The target is Mobilization protein, possibly just one domain of it.

Target sequence: MTPLEYYLKRKEDSRQELATLIAQANQLIGDTHNSLNTHTNQGSNIGNIKMLSQQLQQLTSRIELEKQKGDMLESICLTLTTEG

Starting binder: MDFEEVLEILKEKIKKAKEESEDDGNPEDFYKFLVKVFLEATREAVKEIKESKGEDTEDLILFLLKLTILVLEEVIEFLEEN

The predicted pose of the binder on its target:
Amino acid sequence: MTPLEYYLKRKEDSRQELATLIAQANQLIGDTHNSLNTHTNQGSNIGNIKMLSQQLQQLTSRIELEKQKGDMLESICLTLTTEG
Amino acid sequence: MDFEEVLEILKEKIKKAKEESEDDGNPEDFYKFLVKVFLEATREAVKEIKESKGEDTEDLILFLLKLTILVLEEVIEFLEEN
């Protein structure tokens, strides 16, 4: 495997992971929205909102790092392509 | 698509979500109504950004997620102080 082929593979894997993380965040938002529709207990709703905030913060941090990783991999691929 | 366009999309989805929501008039549940409207609007805005097939959609989605977190934290802080 050439260096370019290696980093192209890593870039594609990163793009797939990023899409997965975004889908997880969207699912989490939808699940919480649906939970708020079915629960009338204020204590339960506050707990759901706190849980969403915690989990969404974790996912958003992972998305941001994965985005930065993917951008770096893209830059590496571009450098390897233009140099040769 | 840029961040100003994303904010306009979010505003439109918030307005739509408010119009489609049942407001029971109970002030004790105002935070629930606010969060439900915002979560629905955010979900719809993310969907529209993904369907635009524009460049750098991930940065726009990150912006919306960070904004969502800020709103949730303000709601939590309000509830914990009252």

All structures and binding effects described here were predicted by computation, and none were measured.

## Variant 1: K32Y

The K32Y mutant was predicted to bind about as well as the reference (the best design so far, here the starting binder). On binder helix 2, K32 had hydrogen-bonded to the backbone of target L36 and H39. Tyrosine bonded to the Q42 backbone instead and lay against N45 and I49. This looked like an even trade, and K32 stayed.

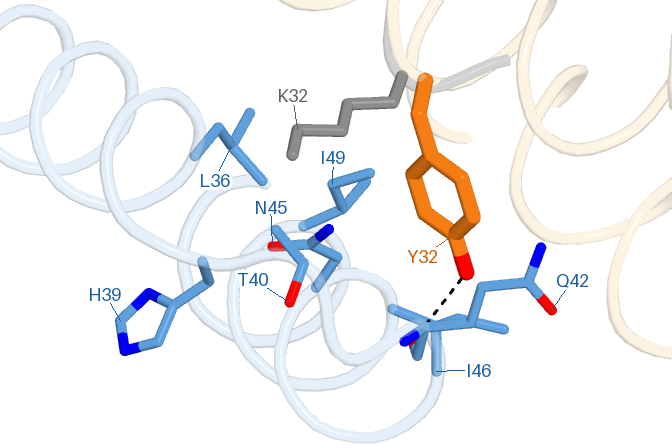
K32Y near target L36, H39, Q42, N45 and I49, with the old side chain gray, the new one orange and target residues blue. Throughout, dashed lines are the polar contacts of just the one model drawn; the description keeps to bonds found in a majority of the models.

## Variant 2: L62K

The L62K form was predicted to grip the target far less tightly, and was dropped. On binder helix 3, L62 had rested against target I63 and E64. Lysine kept only E64, without forming a salt bridge, and binder I69 lost target T60. A charged tip was probably a poor substitute for leucine beside the hydrophobic I63.

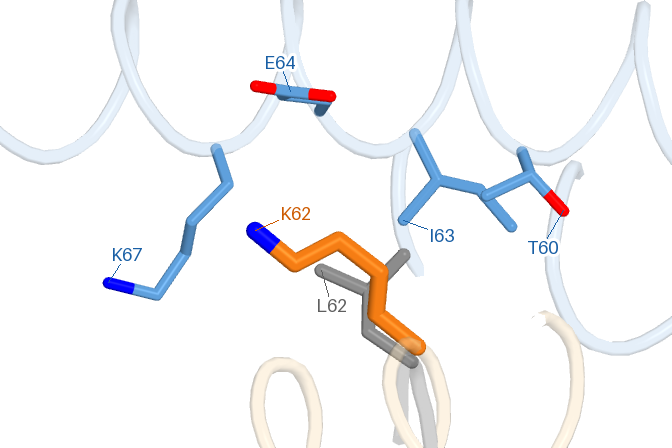
L62K beside target T60, I63, E64 and K67.

## Variant 3: L39P+T57K

Status of L39P+T57K: predicted affinity improved, making this the new reference. Binder L39 had contacted target I29, T32, H33 and L52, whereas proline only grazed H33. Position 57 had no lasting target contact before or after.

The binder shifted, bringing its I61 against target A25 and its L65 against I29. Proline usually strains a helix, but removing leucine may have let helix 3 settle differently. Neither mutation was tested alone, so the credit could not be divided.

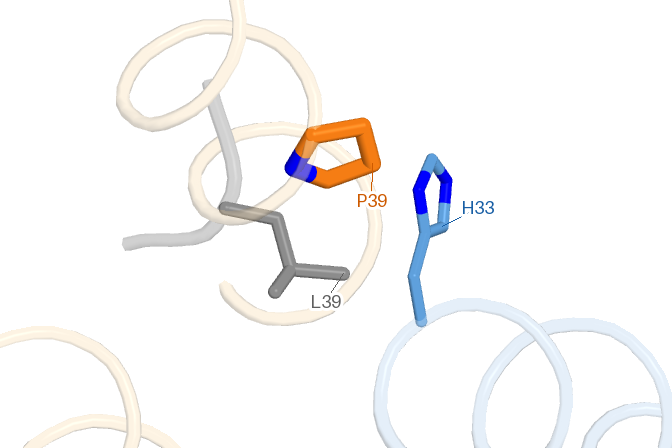
L39P near target H33, with the old binder overlaid on the new pose.

## Variant 4: L79F

The L79F mutant was expected to bind much as the reference did. Near the end of binder helix 3, L79 had touched target I46, and phenylalanine extended that to Q42 and G43. Binder I76 gained I46 while E80 lost it. The larger ring brought no clear benefit, so leucine stayed.

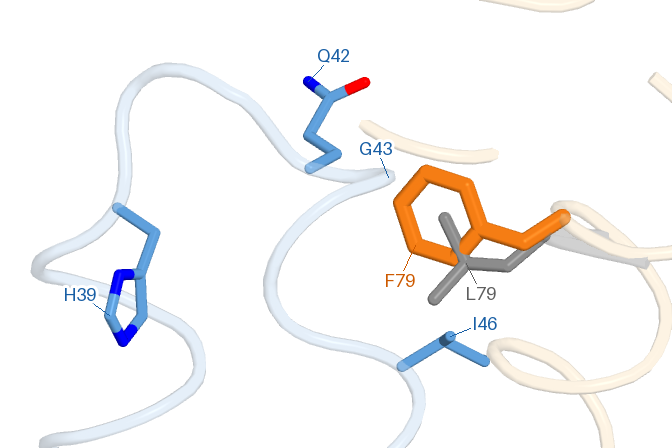
L79F beside target Q42, G43 and I46.

## Variant 5: L62R+I69T

The L62R+I69T form was predicted to hold the target far more weakly, and was discarded. Binder L62 had contacted target T60, I63 and E64, and I69 had covered L56 and Q57. No reliable binding arrangement emerged for the variant, so its contacts could not be read. Both mutations made hydrophobic interface positions polar, and either could have been responsible.

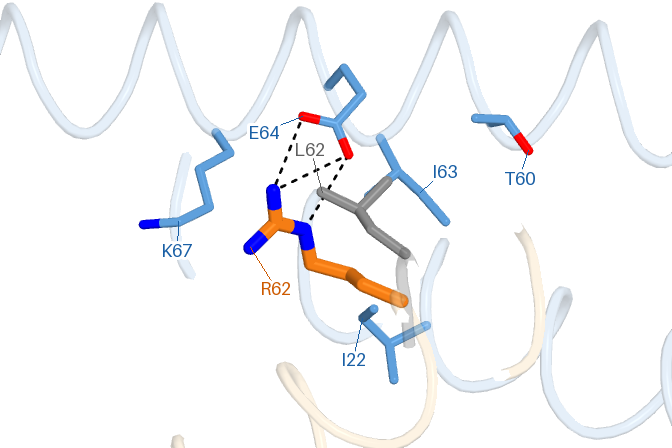
L62R with target T60, I63, E64 and K67.

## Variant 6: F38M+L62F

Status of F38M+L62F: predicted affinity fell sharply, and the reference stood. Binder F38 had lain against target H33 and L36, and L62 against T60, I63 and E64. Again, the binder could not be placed with confidence. Both replacements were hydrophobic, which suggested that shape also mattered, though the loss could not be assigned to either one.

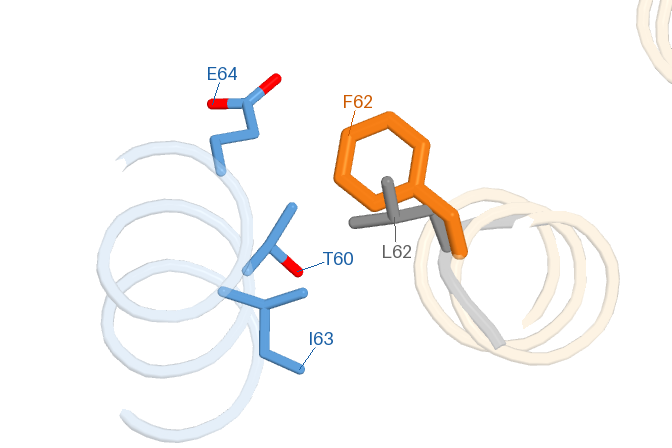
L62F with target T60, I63 and E64.

## Variant 7: P39T

The P39T mutant was predicted to bind more avidly, and became the reference. Threonine sat against target H33, which proline had only brushed. Binder Y31 gained a hydrogen bond to the target L36 backbone, and binder F38 and L64 both reached I29. Restoring a backbone NH probably relieved helix 2 without bringing back leucine's bulk.

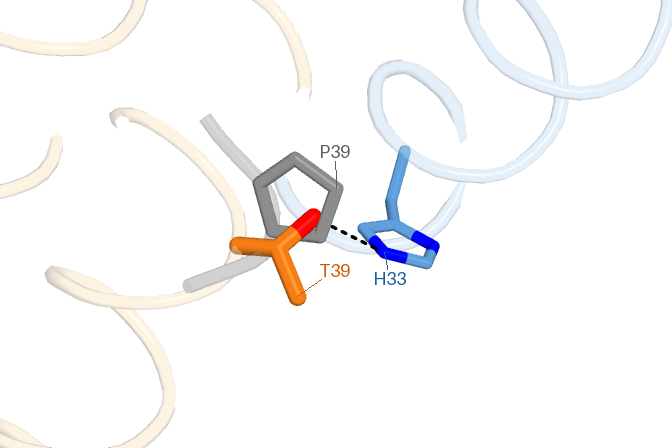
P39T next to target H33.

## Variant 8: L64V+E73Q

The L64V+E73Q form gripped about as tightly in the prediction, and was not kept. On binder helix 3, valine preserved the contact of L64 with target I29, although binder F38 lost its own. E73 had only skimmed target Q57, and glutamine was similarly loose against S53 and Q57. Both mutations were conservative, which may explain the small effect.

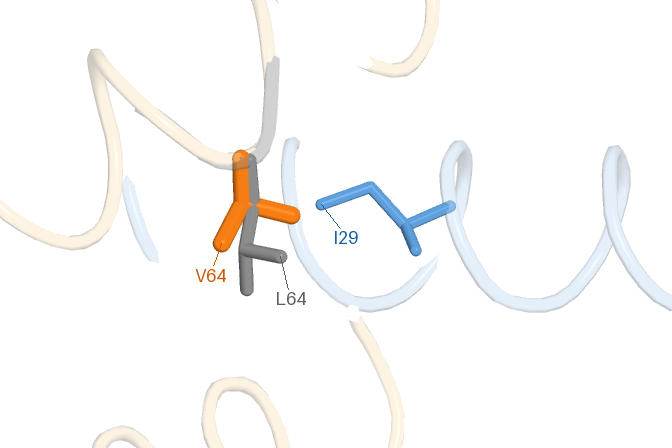
L64V next to target I29.

## Variant 9: L67F

Status of L67F: predicted affinity was essentially retained, and leucine stayed. Neither side chain at this helix 3 position made steady contact with the target, so the ring had little to offer the interface. Binder F38 again lost target I29, at no evident cost.

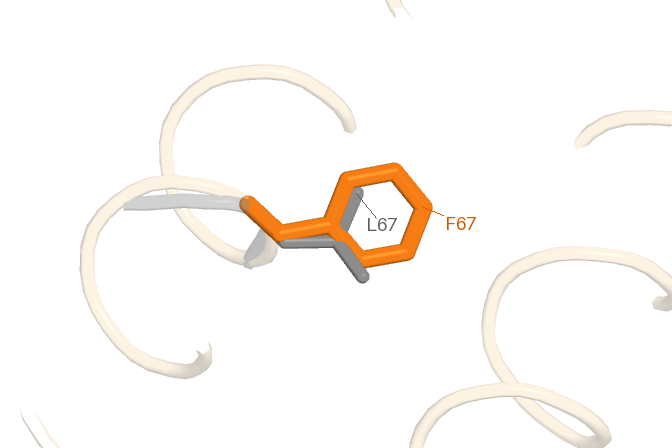
L67F, with no target residue close enough to draw.

## Variant 10: Y31N

The Y31N mutant was expected to bind less avidly, and was rejected. On binder helix 2, Y31 had hydrogen-bonded to the backbone of target L36, while asparagine made only glancing contact with H39. The smaller side chain probably lacked the reach and surface to engage this end of the target helix.

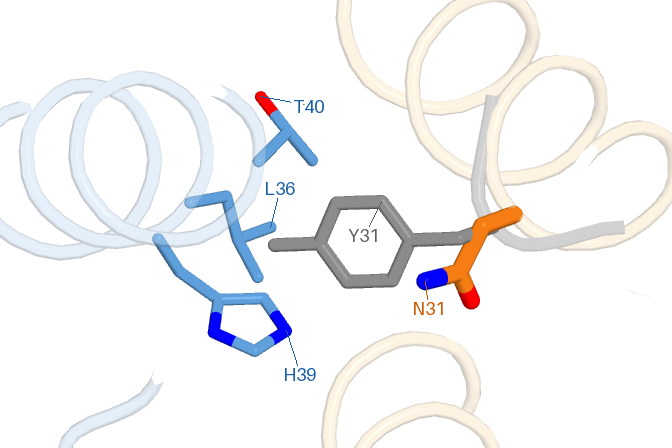
Y31N near target L36, H39 and T40.

## Variant 11: V75A

The V75A form was predicted to grip about as tightly as the reference, and was not adopted. On binder helix 3, V75 had nestled against target L36 and I49, while alanine scarcely reached L36. Those hydrophobic contacts apparently contributed little.

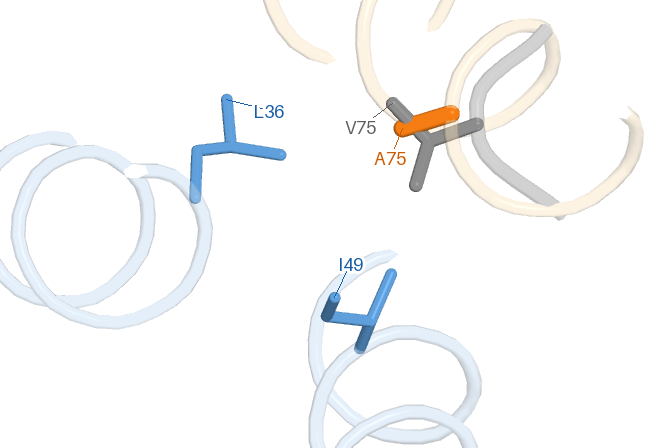
V75A near target L36 and I49.

## Variant 12: Y31H+L65T

Status of Y31H+L65T: predicted affinity held roughly level, leaving the reference in place. Binder H31 lost tyrosine's bond to target L36 and found no steady partner. Binder L65 had touched target A25, I29 and T60, while threonine touched L56 instead.

The contacts did not explain why these losses were tolerated. Histidine may have preserved some benefit of a ring, or the mutations may have offset each other.

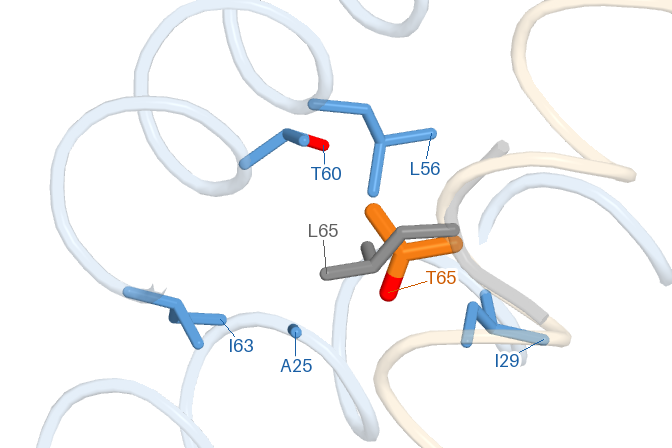
L65T among target A25, I29, L56, T60 and I63.

## Variant 13: K11R

The K11R mutant was predicted to bind just about as the reference did, and was not carried forward. This position on binder helix 1 had no stable target contact with either residue, and the positive charge was conserved.

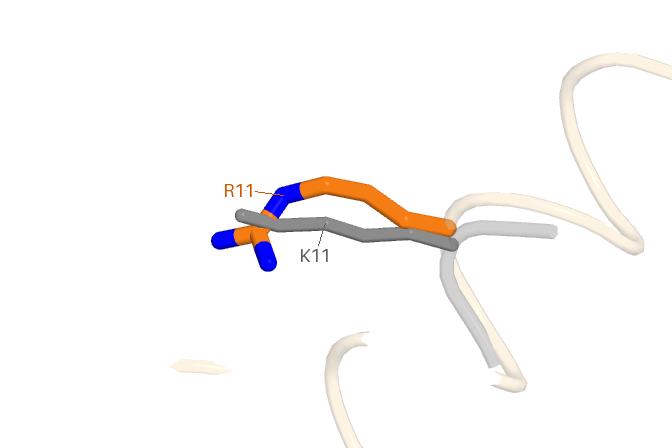
K11R, with no target residue within drawing range.

## Variant 14: E58F

The E58F form was predicted to grip more tightly, and became the reference. Early in binder helix 3, E58 had lain against target L18 and K67 without a salt bridge. Phenylalanine contacted I63 and K67, and probably suited the nonpolar surface of isoleucine and the lysine stem better than a carboxylate had.

Farther along, binder T68 reached target I29, and E73 hydrogen-bonded to S53 and Q57. Some contacts were lost, including that of binder L62 with I63.

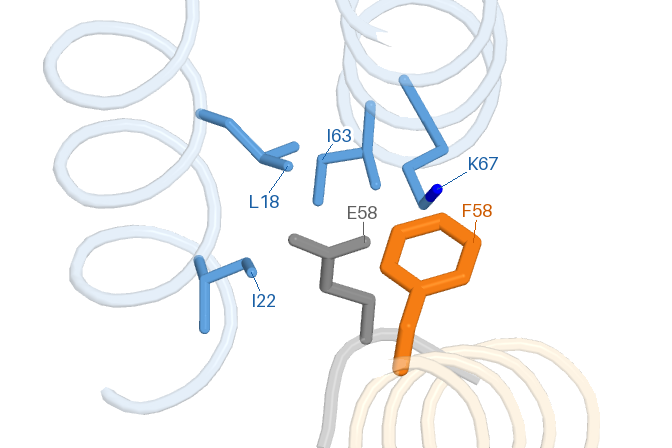
E58F among target L18, I22, I63 and K67.

## Variant 15: Y31D+I76L

Status of Y31D+I76L: predicted affinity diminished, so neither mutation was kept. Aspartate hydrogen-bonded to target H39 but gave up the bond between binder Y31 and the L36 backbone. Leucine kept the contacts of binder I76 with target I49 and K50 and added I46. Given the Y31N result, losing tyrosine was the likelier cause, though this pair could not establish it.

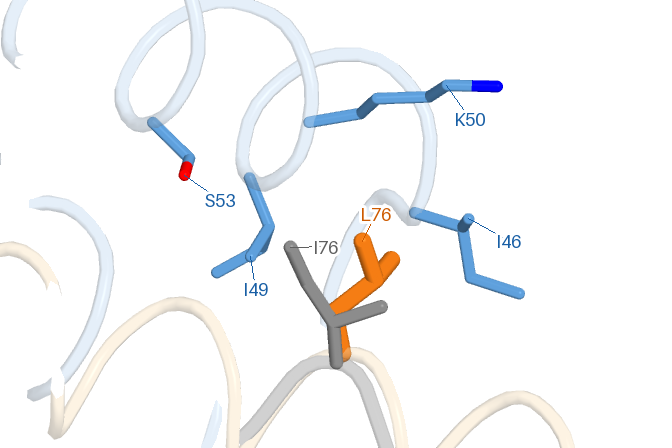
I76L beside target I46, I49, K50 and S53.

## Variant 16: L72F

The L72F mutant was expected to bind far less avidly, and was discarded. In the middle of the interface, binder L72 had fitted against target T32, L52 and S53. Phenylalanine touched these plus L36, I49 and L56, while binder E55 lost its salt bridge to target K67. Despite the added contacts, the ring probably crowded the site and disturbed how helix 3 sat.

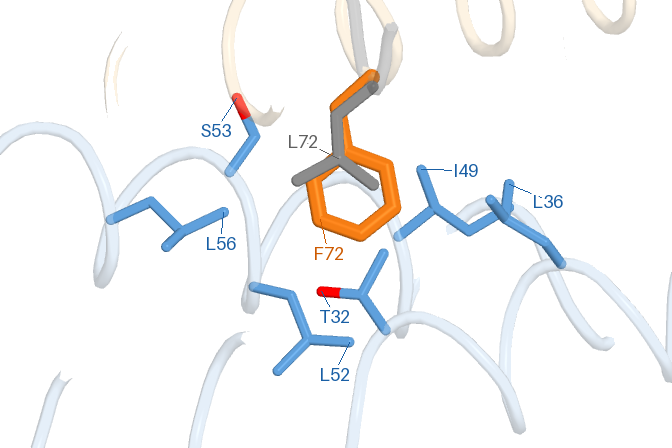
L72F among target T32, L36, I49, L52, S53 and L56.

## Variant 17: I61Q+L65I

The I61Q+L65I form gripped more tightly in the prediction, and became the reference. On binder helix 3, glutamine kept the contact of I61 with target I22, while I65 retained A25 but lost I29. Binder T42 gained a hydrogen bond to target H33. These modest changes did not clearly explain the gain, and neither mutation was tested alone.

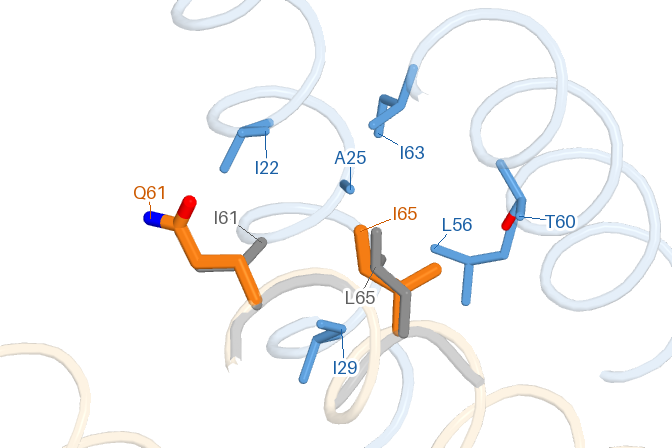
I61Q+L65I near target I22, A25, I29, L56, T60 and I63.

## What the predictions favored

The best design was variant 17, which carried L39T+T57K+E58F+I61Q+L65I relative to the start. It was predicted to bind far better than the starting binder, with a confidently modelled interface.

Final binder: MDFEEVLEILKEKIKKAKEESEDDGNPEDFYKFLVKVFTEATREAVKEIKESKGEDKFDLQLFLIKLTILVLEEVIEFLEEN

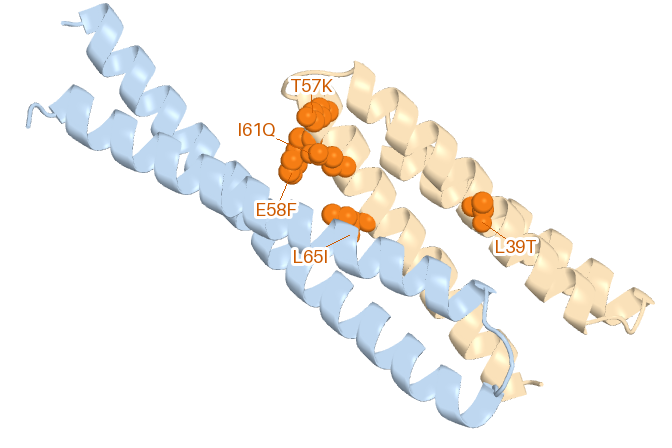
The final complex, with the target pale blue, the binder pale orange and side chains that differ from the start as orange spheres.

The predictions favored binder helix 3 lying along the target's hydrophobic face. Leucine suited binder position 72, near target L52, and position 62, where every variant with a replacement fared far worse. An aromatic residue helped at 58, against target L18, I63 and K67. Binder I65, I69, I76 and L79 continued the nonpolar stripe, although 75 tolerated alanine and 79 phenylalanine.

Polar partners flanked that stripe: binder E55 with target K67, K66 with E64, E73 with S53 and Q57, and E80 with K50. Their individual contributions were not isolated. On helix 2, the predictions favored tyrosine at 31 for the target L36 backbone and threonine over proline at 39, with F38 and T42 against target H33.

The changes to avoid were a positive charge at binder position 62, a bulky ring at 72 and probably a short polar side chain at 31. Extra contacts alone were a poor guide to predicted affinity, and seemed to help only when the side chain fitted the space available.